# Reading a nanobody interface on a fumarylacetoacetase-like protein

One target aspartate holds two binder side chains at once, forming a hydrogen bond with a tyrosine and a salt bridge with an arginine. It belongs to a fumarylacetoacetase-like C-terminal domain-containing protein from Bacillaceae, and the binder is a nanobody. Every structure and outcome here is a computed prediction, untested by experiment.

Target: MNVQLRLAGVRGMIEAEAAPQSGTVRWHGRMHRMEELEWAAPVGGAMYGVAWNDRLEWERCFERMHQPPYRKPPEGPVLYMKPANTINAHRRPVFLPPGVNELRAVPALGLVIGRTAARVQPGRALDYVDGYTIVNDFSIPHEQRYRPAVKEQARDGFAPVGPWIVPKREAPPLSALSVRVYVNGLLVQQAGAGRFRRPVEQWLADVTDFMTLYPGDVLFFGWPADAPLAAAGDVVRVEIEGVGVLENRLAREEGGEER

Starting nanobody: EVQLQESGGGLVQAGGSLRLSCAASGSISSIHSMGWYRQAPGKQREVVAVINNEDFTYYVDSVKGRFTISRDNAKNTVYLQMNSLKPEDTAVYYCNVRLGLSASSAEWGKGTLVTVSS

A model of the two together, with the target as the first chain:
């Protein structure tokens, strides 16, 4: 399949032919093993996550949403940001801060915006999308739900994105997408687009009703229910069939203590 | 609660073999996977091998074909057979069990030193 990728130390986007099942990419007639490449994130715009789109998470939290202080569930989009310092790449380490023993790894589908999108109609929403990528949304586990958890979510490298961008015409139908998450080669989470509360086209319309998205921005949609926790030394792999495989090793920050 | 008892570390010459054991006791009916991690001096801890309750196995590339993980369900013990040992295998090896699908359910051993001399 044809993909757009970036490599560390190489200027510009590379157009390549990927064979994910054999772990290879080819461009300019040369075959490369993916494990031998130094990857860079294929995106550099603003990154927005859509909260409360996972039907399973919604169902598990539904009763709490009717309790004080909320009194009712959110009716419109709830967004959060992963700032630029969080952007990370395939096969780069994700560091646990001192005193932190685990990170939550939330797999997500990323929509890469290709055209300025404002007040888009749901039936035209994908016209504004260049392609798809994978996001692994890392955070320090926390219970704060009604204020930004910046210290927990916005650490350097906590949003790996990649390995590449799949042009939308190269991807399977969004309704058929499935995600698998592996920790140390063992399957720990499986989900699909059937768990989304709304189609991504509808979310894009809802979000652009009140804000503009620009080329290079990413709107991403996570599967937080049953998302794994991982420790230093673990390898976390996110596979979205027809999109790719995003993998990161967890490690301790320099000077961190093992618990 | 699960308690872990590691054994089998020691000094071995390159090309040699060792077998590590880790026995689990306590609330063992909830174990989903068992595994081995290692940490060399001045290096980050890394996964070596993991086996789950369906006997699926995982190995880091550097040990594939040389190391074999196995378990004895009757004894709630995980083993790591380490063959064709290299000096770069020198590390403290830690047993790990997971009581669920997340790291927060994990229990760790105190580690056993493996030294591979050239």
């Amino acid at each position: 399949m044809n993909v757009q990728l970036r490599l560390a130390g190489v200027r510009g986007m590379i157009e390549a032919e990927a064979a994910p099942q054999s772990g290879t990419v080819r461009w300019h007639g040369r075959m490369h093993r993916m494990e031998e490449l130094e990857w860079a994130a294929p995106v550099g715009g603003a990154m927005y996550g859509v909260a409360w789109n996972d039907r399973l998470e919604w169902e598990r939290c539904f009763e709490r949403m009717h309790q004080p202080p909320y009194r009712k569930p959110p009716e419109g989009p709830v967004l959060y940001m992963k700032p630029a310092n969080t952007i990370n790449a395939h096969r780069r380490p994700v560091f646990l801060p001192p005193g932190v023993n685990e990170l939550r790894a939330v797999p997500a589908l990323g929509l890469v915006i290709g055209r300025t999108a404002a007040r888009v109609q749901p039936g035209r929403a994908l016209d504004y999308v260049d392609g798809y990528t994978i996001v692994n949304d890392f955070s320090i586990p926390h219970e704060q739900r009604y204020r930004p958890a910046v210290k927990e979510q916005a650490r350097d490298g906590f949003a790996p994105v990649g390995p590449w961008i799949v042009p939308k015409r190269e991807a399977p139908p969004l309704s058929a997408l499935s995600v698998r998450v592996y920790v140390n080669g063992l399957l720990v989470q499986q989900a699909g687009a059937g768990r989304f509360r709304r189609p991504v086209e509808q979310w894009l319309a809802d979000v652009t009703d009140f804000m503009t998205l620009y080329p290079g921005d990413v709107l991403f949609f996570g599967w937080p229910a049953d998302a794994p926790l991982a420790a230093a030394g673990d390898v976390v792999r996110v596979e979205i069939e027809g999109v790719g495989v995003l993998e990161n090793r967890l490690a301790r920050e320099e000077g961190g203590e093992e618990r | 609660e699960v308690q872990l008892q590691e054994s089998g570390g020691g000094l071995v010459q390159a090309g040699g073999s060792l077998r590590l054991s880790c026995a689990a006791s306590g609330s063992i009916s909830s174990i989903h996977s068992m595994g081995w991690y290692r940490q060399a001096p001045g290096k980050q801890r890394e996964v070596v091998a993991v086996i789950n309750n369906e006997d699926f196995t995982y190995y880091v590339d550097s040990v594939k074909g040389r190391f074999t993980i196995s378990r004895d369900n009757a004894k709630n013990t995980v083993y790591l057979q380490m063959n064709s040992l290299k000096p770069e295998d020198t590390a403290v090896y830690y047993c790990n069990v997971r009581l669920g699908l997340s790291a927060s359910s994990a229990e760790w051993g105190k580690g056993t030193l493996v030294t591979v001399s050239s």

Numbering runs sequentially along each chain, without an antibody scheme. The aspartate is target D234, and its binder partners are Y37 in the framework and R98 in CDR3, the third binding loop. The binder's CDR2 covers target N184, G185 and L186, while CDR3 follows the target loop from L229 to A231.

Each mutant is made from and compared with the reference, the best design so far, which is initially the starting nanobody.

## CDR3 and CDR2 around target residues 183 to 188

With L101F + S104V in CDR3, computed binding goes down. In the reference, binder L101 grazes target V188, and binder S104 has a backbone hydrogen bond with target E102. Both edits add nonpolar bulk, but the mutant cannot be placed reliably, so its contacts offer no explanation. Neither edit is kept.

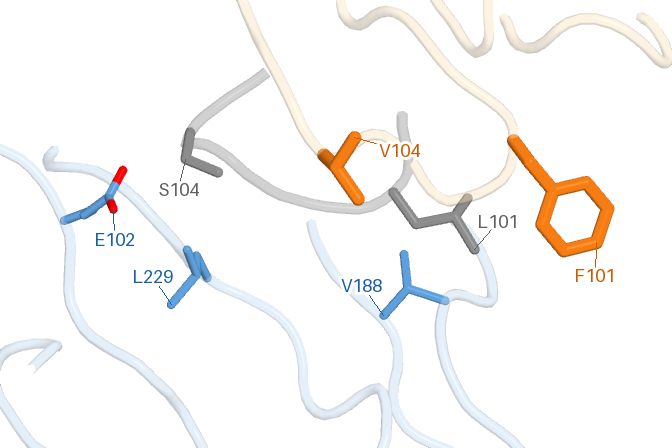
L101F + S104V overlaid on the reference pose, with old side chains gray, new ones orange, and target E102, V188 and L229 blue. Dashes in these pictures mark polar contacts in a single prediction; the text goes by what most predictions agree on, which may be fewer bonds.

Y58W, in CDR2, sends computed binding sharply up. The binder's tyrosine rests against target N184 and G185; tryptophan keeps both contacts and also reaches target V235. Glycine leaves the backbone accessible to a flat ring, and the broader indole probably covers this turn better. Although binder R45 and S102 lose contacts, this mutant becomes the reference.

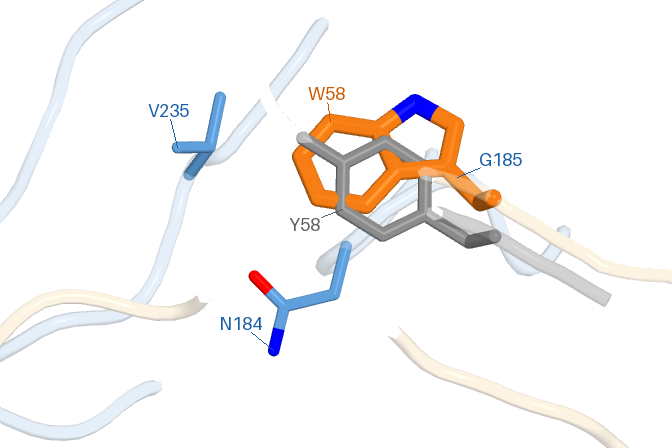
Y58W beside target N184, G185 and V235.

Computed binding goes far down with W58Y + A106T, and the reference stays. The mutant gives up the indole that covers the target's turn and has no dependable pose. Binder A106, in CDR3, has no stable target contact beforehand, but its edit may still share the blame.

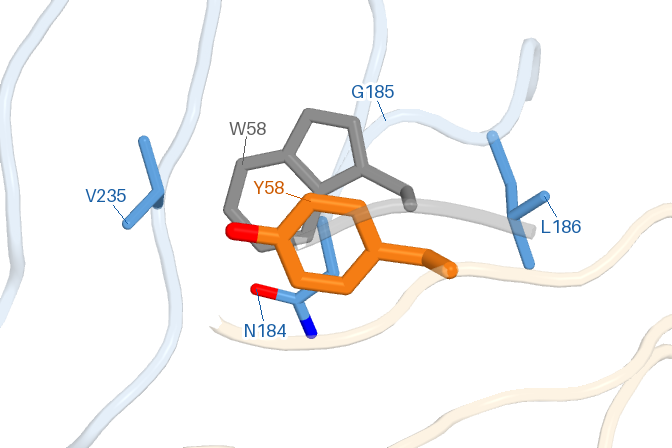
W58Y with target N184, G185, L186 and V235.

L101R + A103F brings computed binding up. Binder A103 lies against target A230 and A231, whereas F103 reaches target V183, L186 and V188 while keeping the backbone hydrogen bond to target L229. Binder R101, like the leucine before it, only brushes target V188. An aromatic ring meeting three nonpolar side chains is a plausible cause, though neither edit is tested alone.

The pose also shifts: binder R45 engages target A232, binder S102 meets target D226, and binder W58 leaves target V235. Both edits enter the reference.

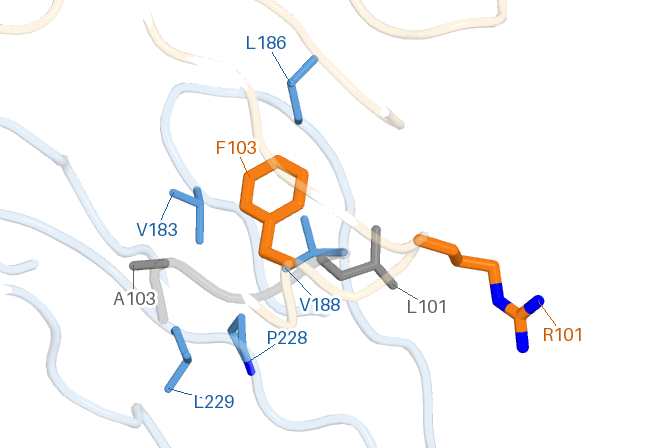
L101R + A103F near target V183, L186, V188, P228 and L229, with the old binder overlaid on the new pose.

## CDR2 and the asparagine-glycine turn

On its own, W58Y takes computed binding steeply down and is dropped. Both rings touch target N184 and G185, but the mutant loses the packing of binder V50 against target N184 and of binder R45 against target A232. Since this reference no longer uses W58 to reach target V235, tryptophan's advantage probably lies in how it covers the turn and seats its neighbours.

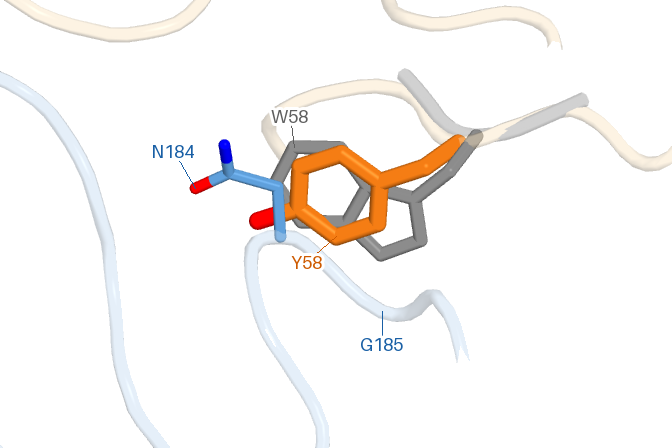
W58Y next to target N184 and G185.

F56Q, also in CDR2, moves computed binding down. Binder F56 leans on target L186, which glutamine hardly reaches, and binder R45 again loses its packing against target A232. A polar amide is likely a poorer partner for leucine than a phenyl ring, and F56 stays.

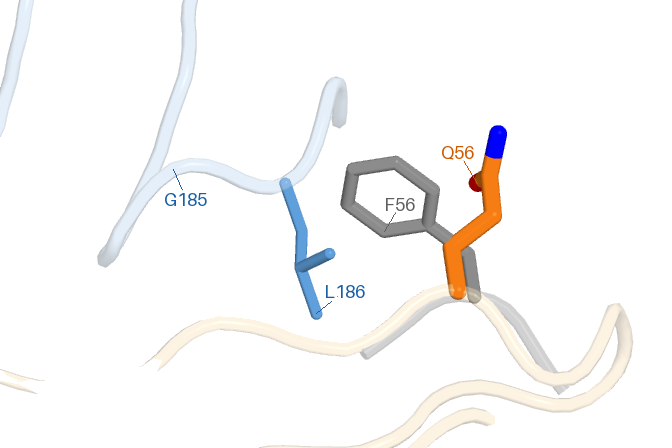
F56Q beside target G185 and L186.

When W58Y + A106T is applied to this reference, computed binding goes far down. Binder Y58 still touches target N184 and G185, and binder T106 preserves the backbone hydrogen bond that A106 now makes with target E102. W58Y alone already gives a large drop, so the result says little about threonine. Both edits are discarded.

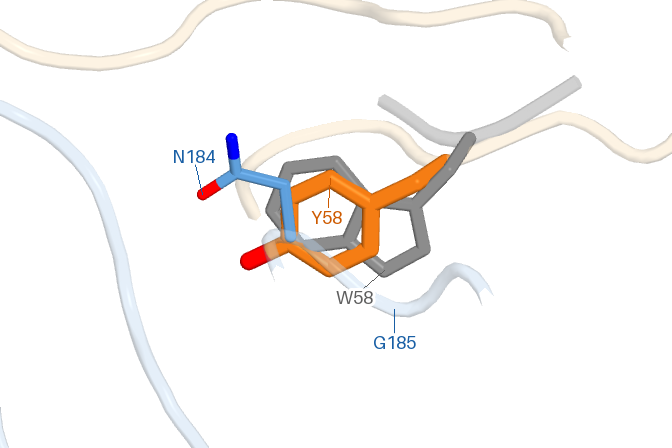
The W58Y edit with target N184 and G185.

W58L + F103Y drives computed binding sharply down, leaving the reference unchanged. Leucine removes the flat ring over target N184 and G185, while tyrosine adds a hydroxyl to the ring facing target V183, L186 and V188. Burying an unpartnered hydroxyl is generally costly, but without a reliable pose either edit could be responsible.

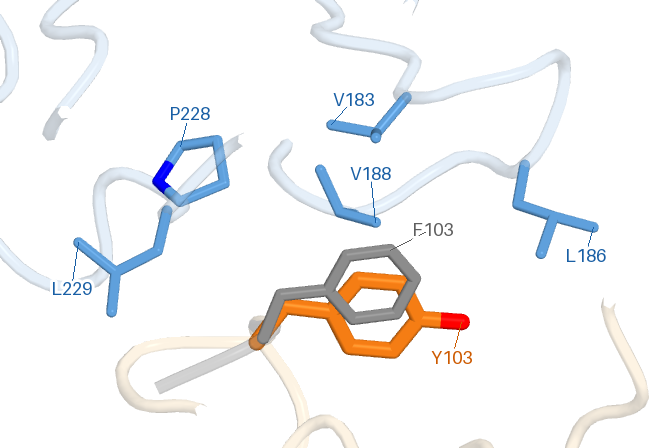
F103Y among target V183, L186, V188, P228 and L229.

## CDR3 and the acidic residues

For R98F + S105K, computed binding goes down by a wide margin. Phenylalanine cannot replace the salt bridge from binder R98 to target D234, whereas binder S105 has only glancing contacts to lose, with target E102 and L229. The missing charge pair is therefore the likelier cause, though the edits are unseparated and the mutant's placement is uncertain. Neither is carried forward.

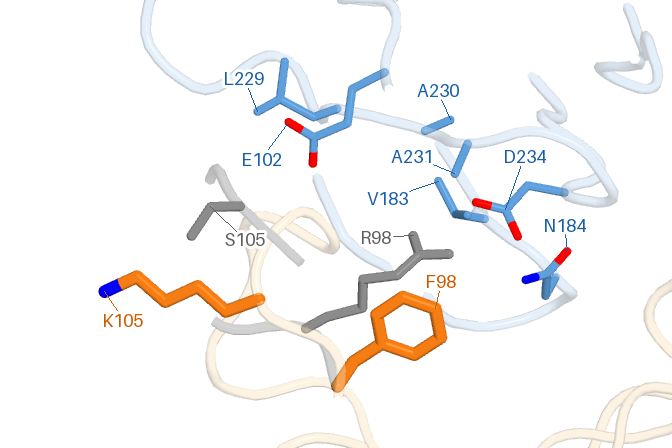
R98F + S105K with target residues including E102, L229 and D234.

Computed binding goes up with V50A + S102R. In CDR2, the smaller A50 keeps target L186 but releases target N184. In CDR3, S102 touches target D226, while its replacement R102 takes over from binder F103 the backbone hydrogen bond to target L229.

Binder R101 now forms a salt bridge with target D226. That may outweigh two new like-charge approaches, binder R101 near target R60 and binder D61 near target E35. The gain may thus come through a rearranged neighbour, and neither edit can claim it alone. This mutant becomes the reference.

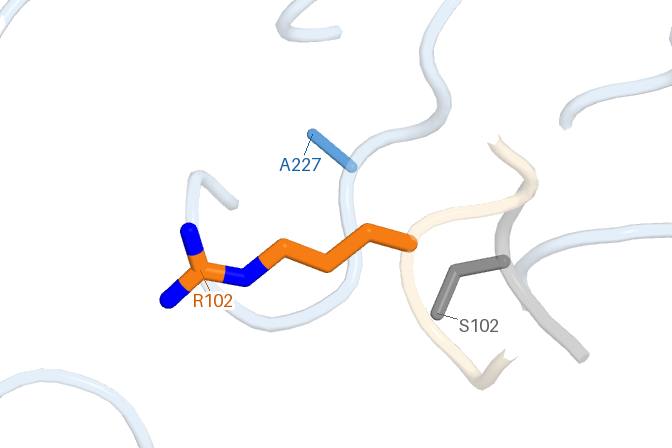
S102R near target A227, with the old binder overlaid on the new pose.

R101V + S105D pushes computed binding down and is set aside. Binder V101 only skims target V188, giving up arginine's salt bridge to target D226, although binder R102 picks up that partner. Binder D105 keeps serine's backbone hydrogen bond with target E102 but brings a negative charge close to it. Repulsion, or the lost packing of R101 against target R60, could explain the decline.

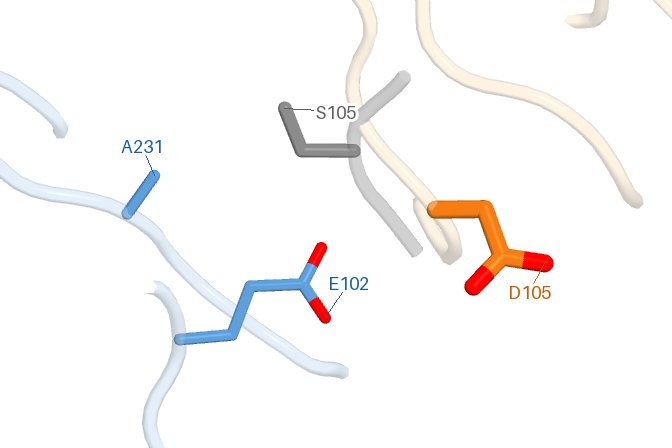
S105D beside target E102 and A231.

## The side chains around target L186

With S33R + S104K, computed binding goes steeply down, so both serines stay. Binder S33, in CDR1, lightly touches target L186, and binder S104 just reaches target E102 and L229. Long charged side chains may fit poorly in their place, but there is no trustworthy pose to confirm this.

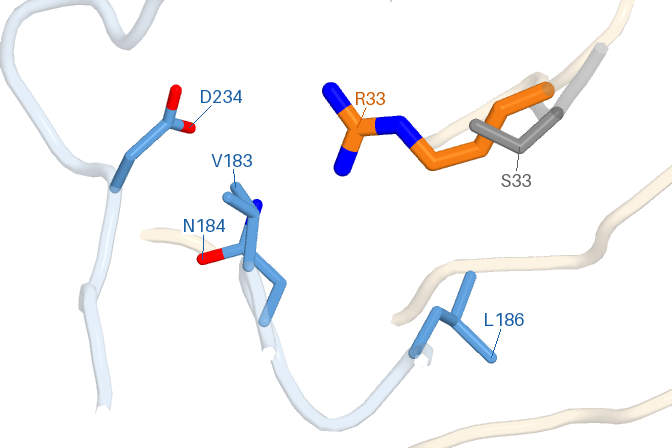
S33R with target V183, N184, L186 and D234.

N52W + F103L sends computed binding far down and is not kept. In the reference, binder N52 sits against target L186, and binder F103 now contacts target V183, V188 and P228. Tryptophan might crowd the first spot and leucine underfill the second; the mutant has no settled pose to distinguish these ideas.

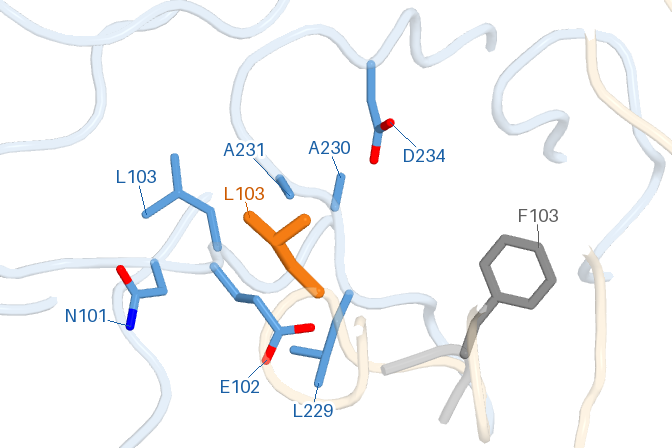
F103L overlaid on the reference pose, with target residues including E102, L229, A230 and A231.

A50G takes computed binding sharply down, and alanine stays. Binder A50 touches target L186, while glycine makes no lasting contact, and binder W58 also loses target G185. Removing one methyl group probably both leaves a gap and loosens the CDR2 backbone.

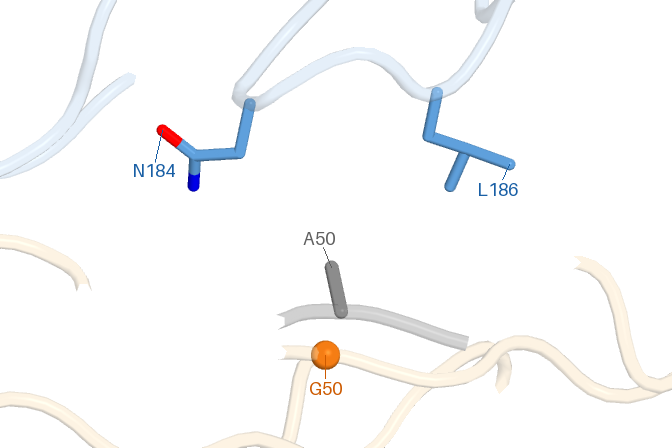
A50G beside target N184 and L186.

## The whole interface

The best design carries V50A + Y58W + L101R + S102R + A103F. Its computed binding is far above that of the starting nanobody, and its interface is predicted with confidence.

Final nanobody: EVQLQESGGGLVQAGGSLRLSCAASGSISSIHSMGWYRQAPGKQREVVAAINNEDFTWYVDSVKGRFTISRDNAKNTVYLQMNSLKPEDTAVYYCNVRLGRRFSSAEWGKGTLVTVSS

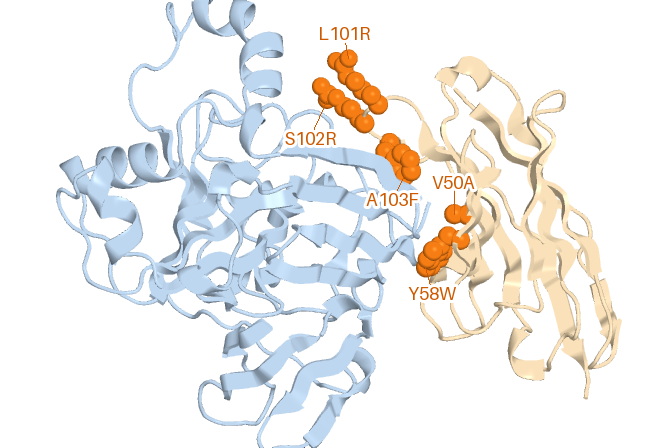
The final complex, with the target pale blue, the binder pale orange and side chains that differ from the start as orange spheres.

The predictions favor nonpolar cover over target residues 183 to 188. Single edits support tryptophan over tyrosine at binder position 58, phenylalanine over glutamine at 56, and alanine over glycine at 50. Paired edits suggest phenylalanine at binder position 103 and arginines at 101 and 102, near target D226. Binder Y37 and R98 supply the polar contacts to target D234, although Y37 is never varied.

The predictions disfavor trimming CDR2's contact with the target's turn and L186. Less certainly, because these edits come in pairs, they also argue against replacing binder R98 or F103, placing an acid beside target E102, or adding bulk at binder positions 33, 52 and 104.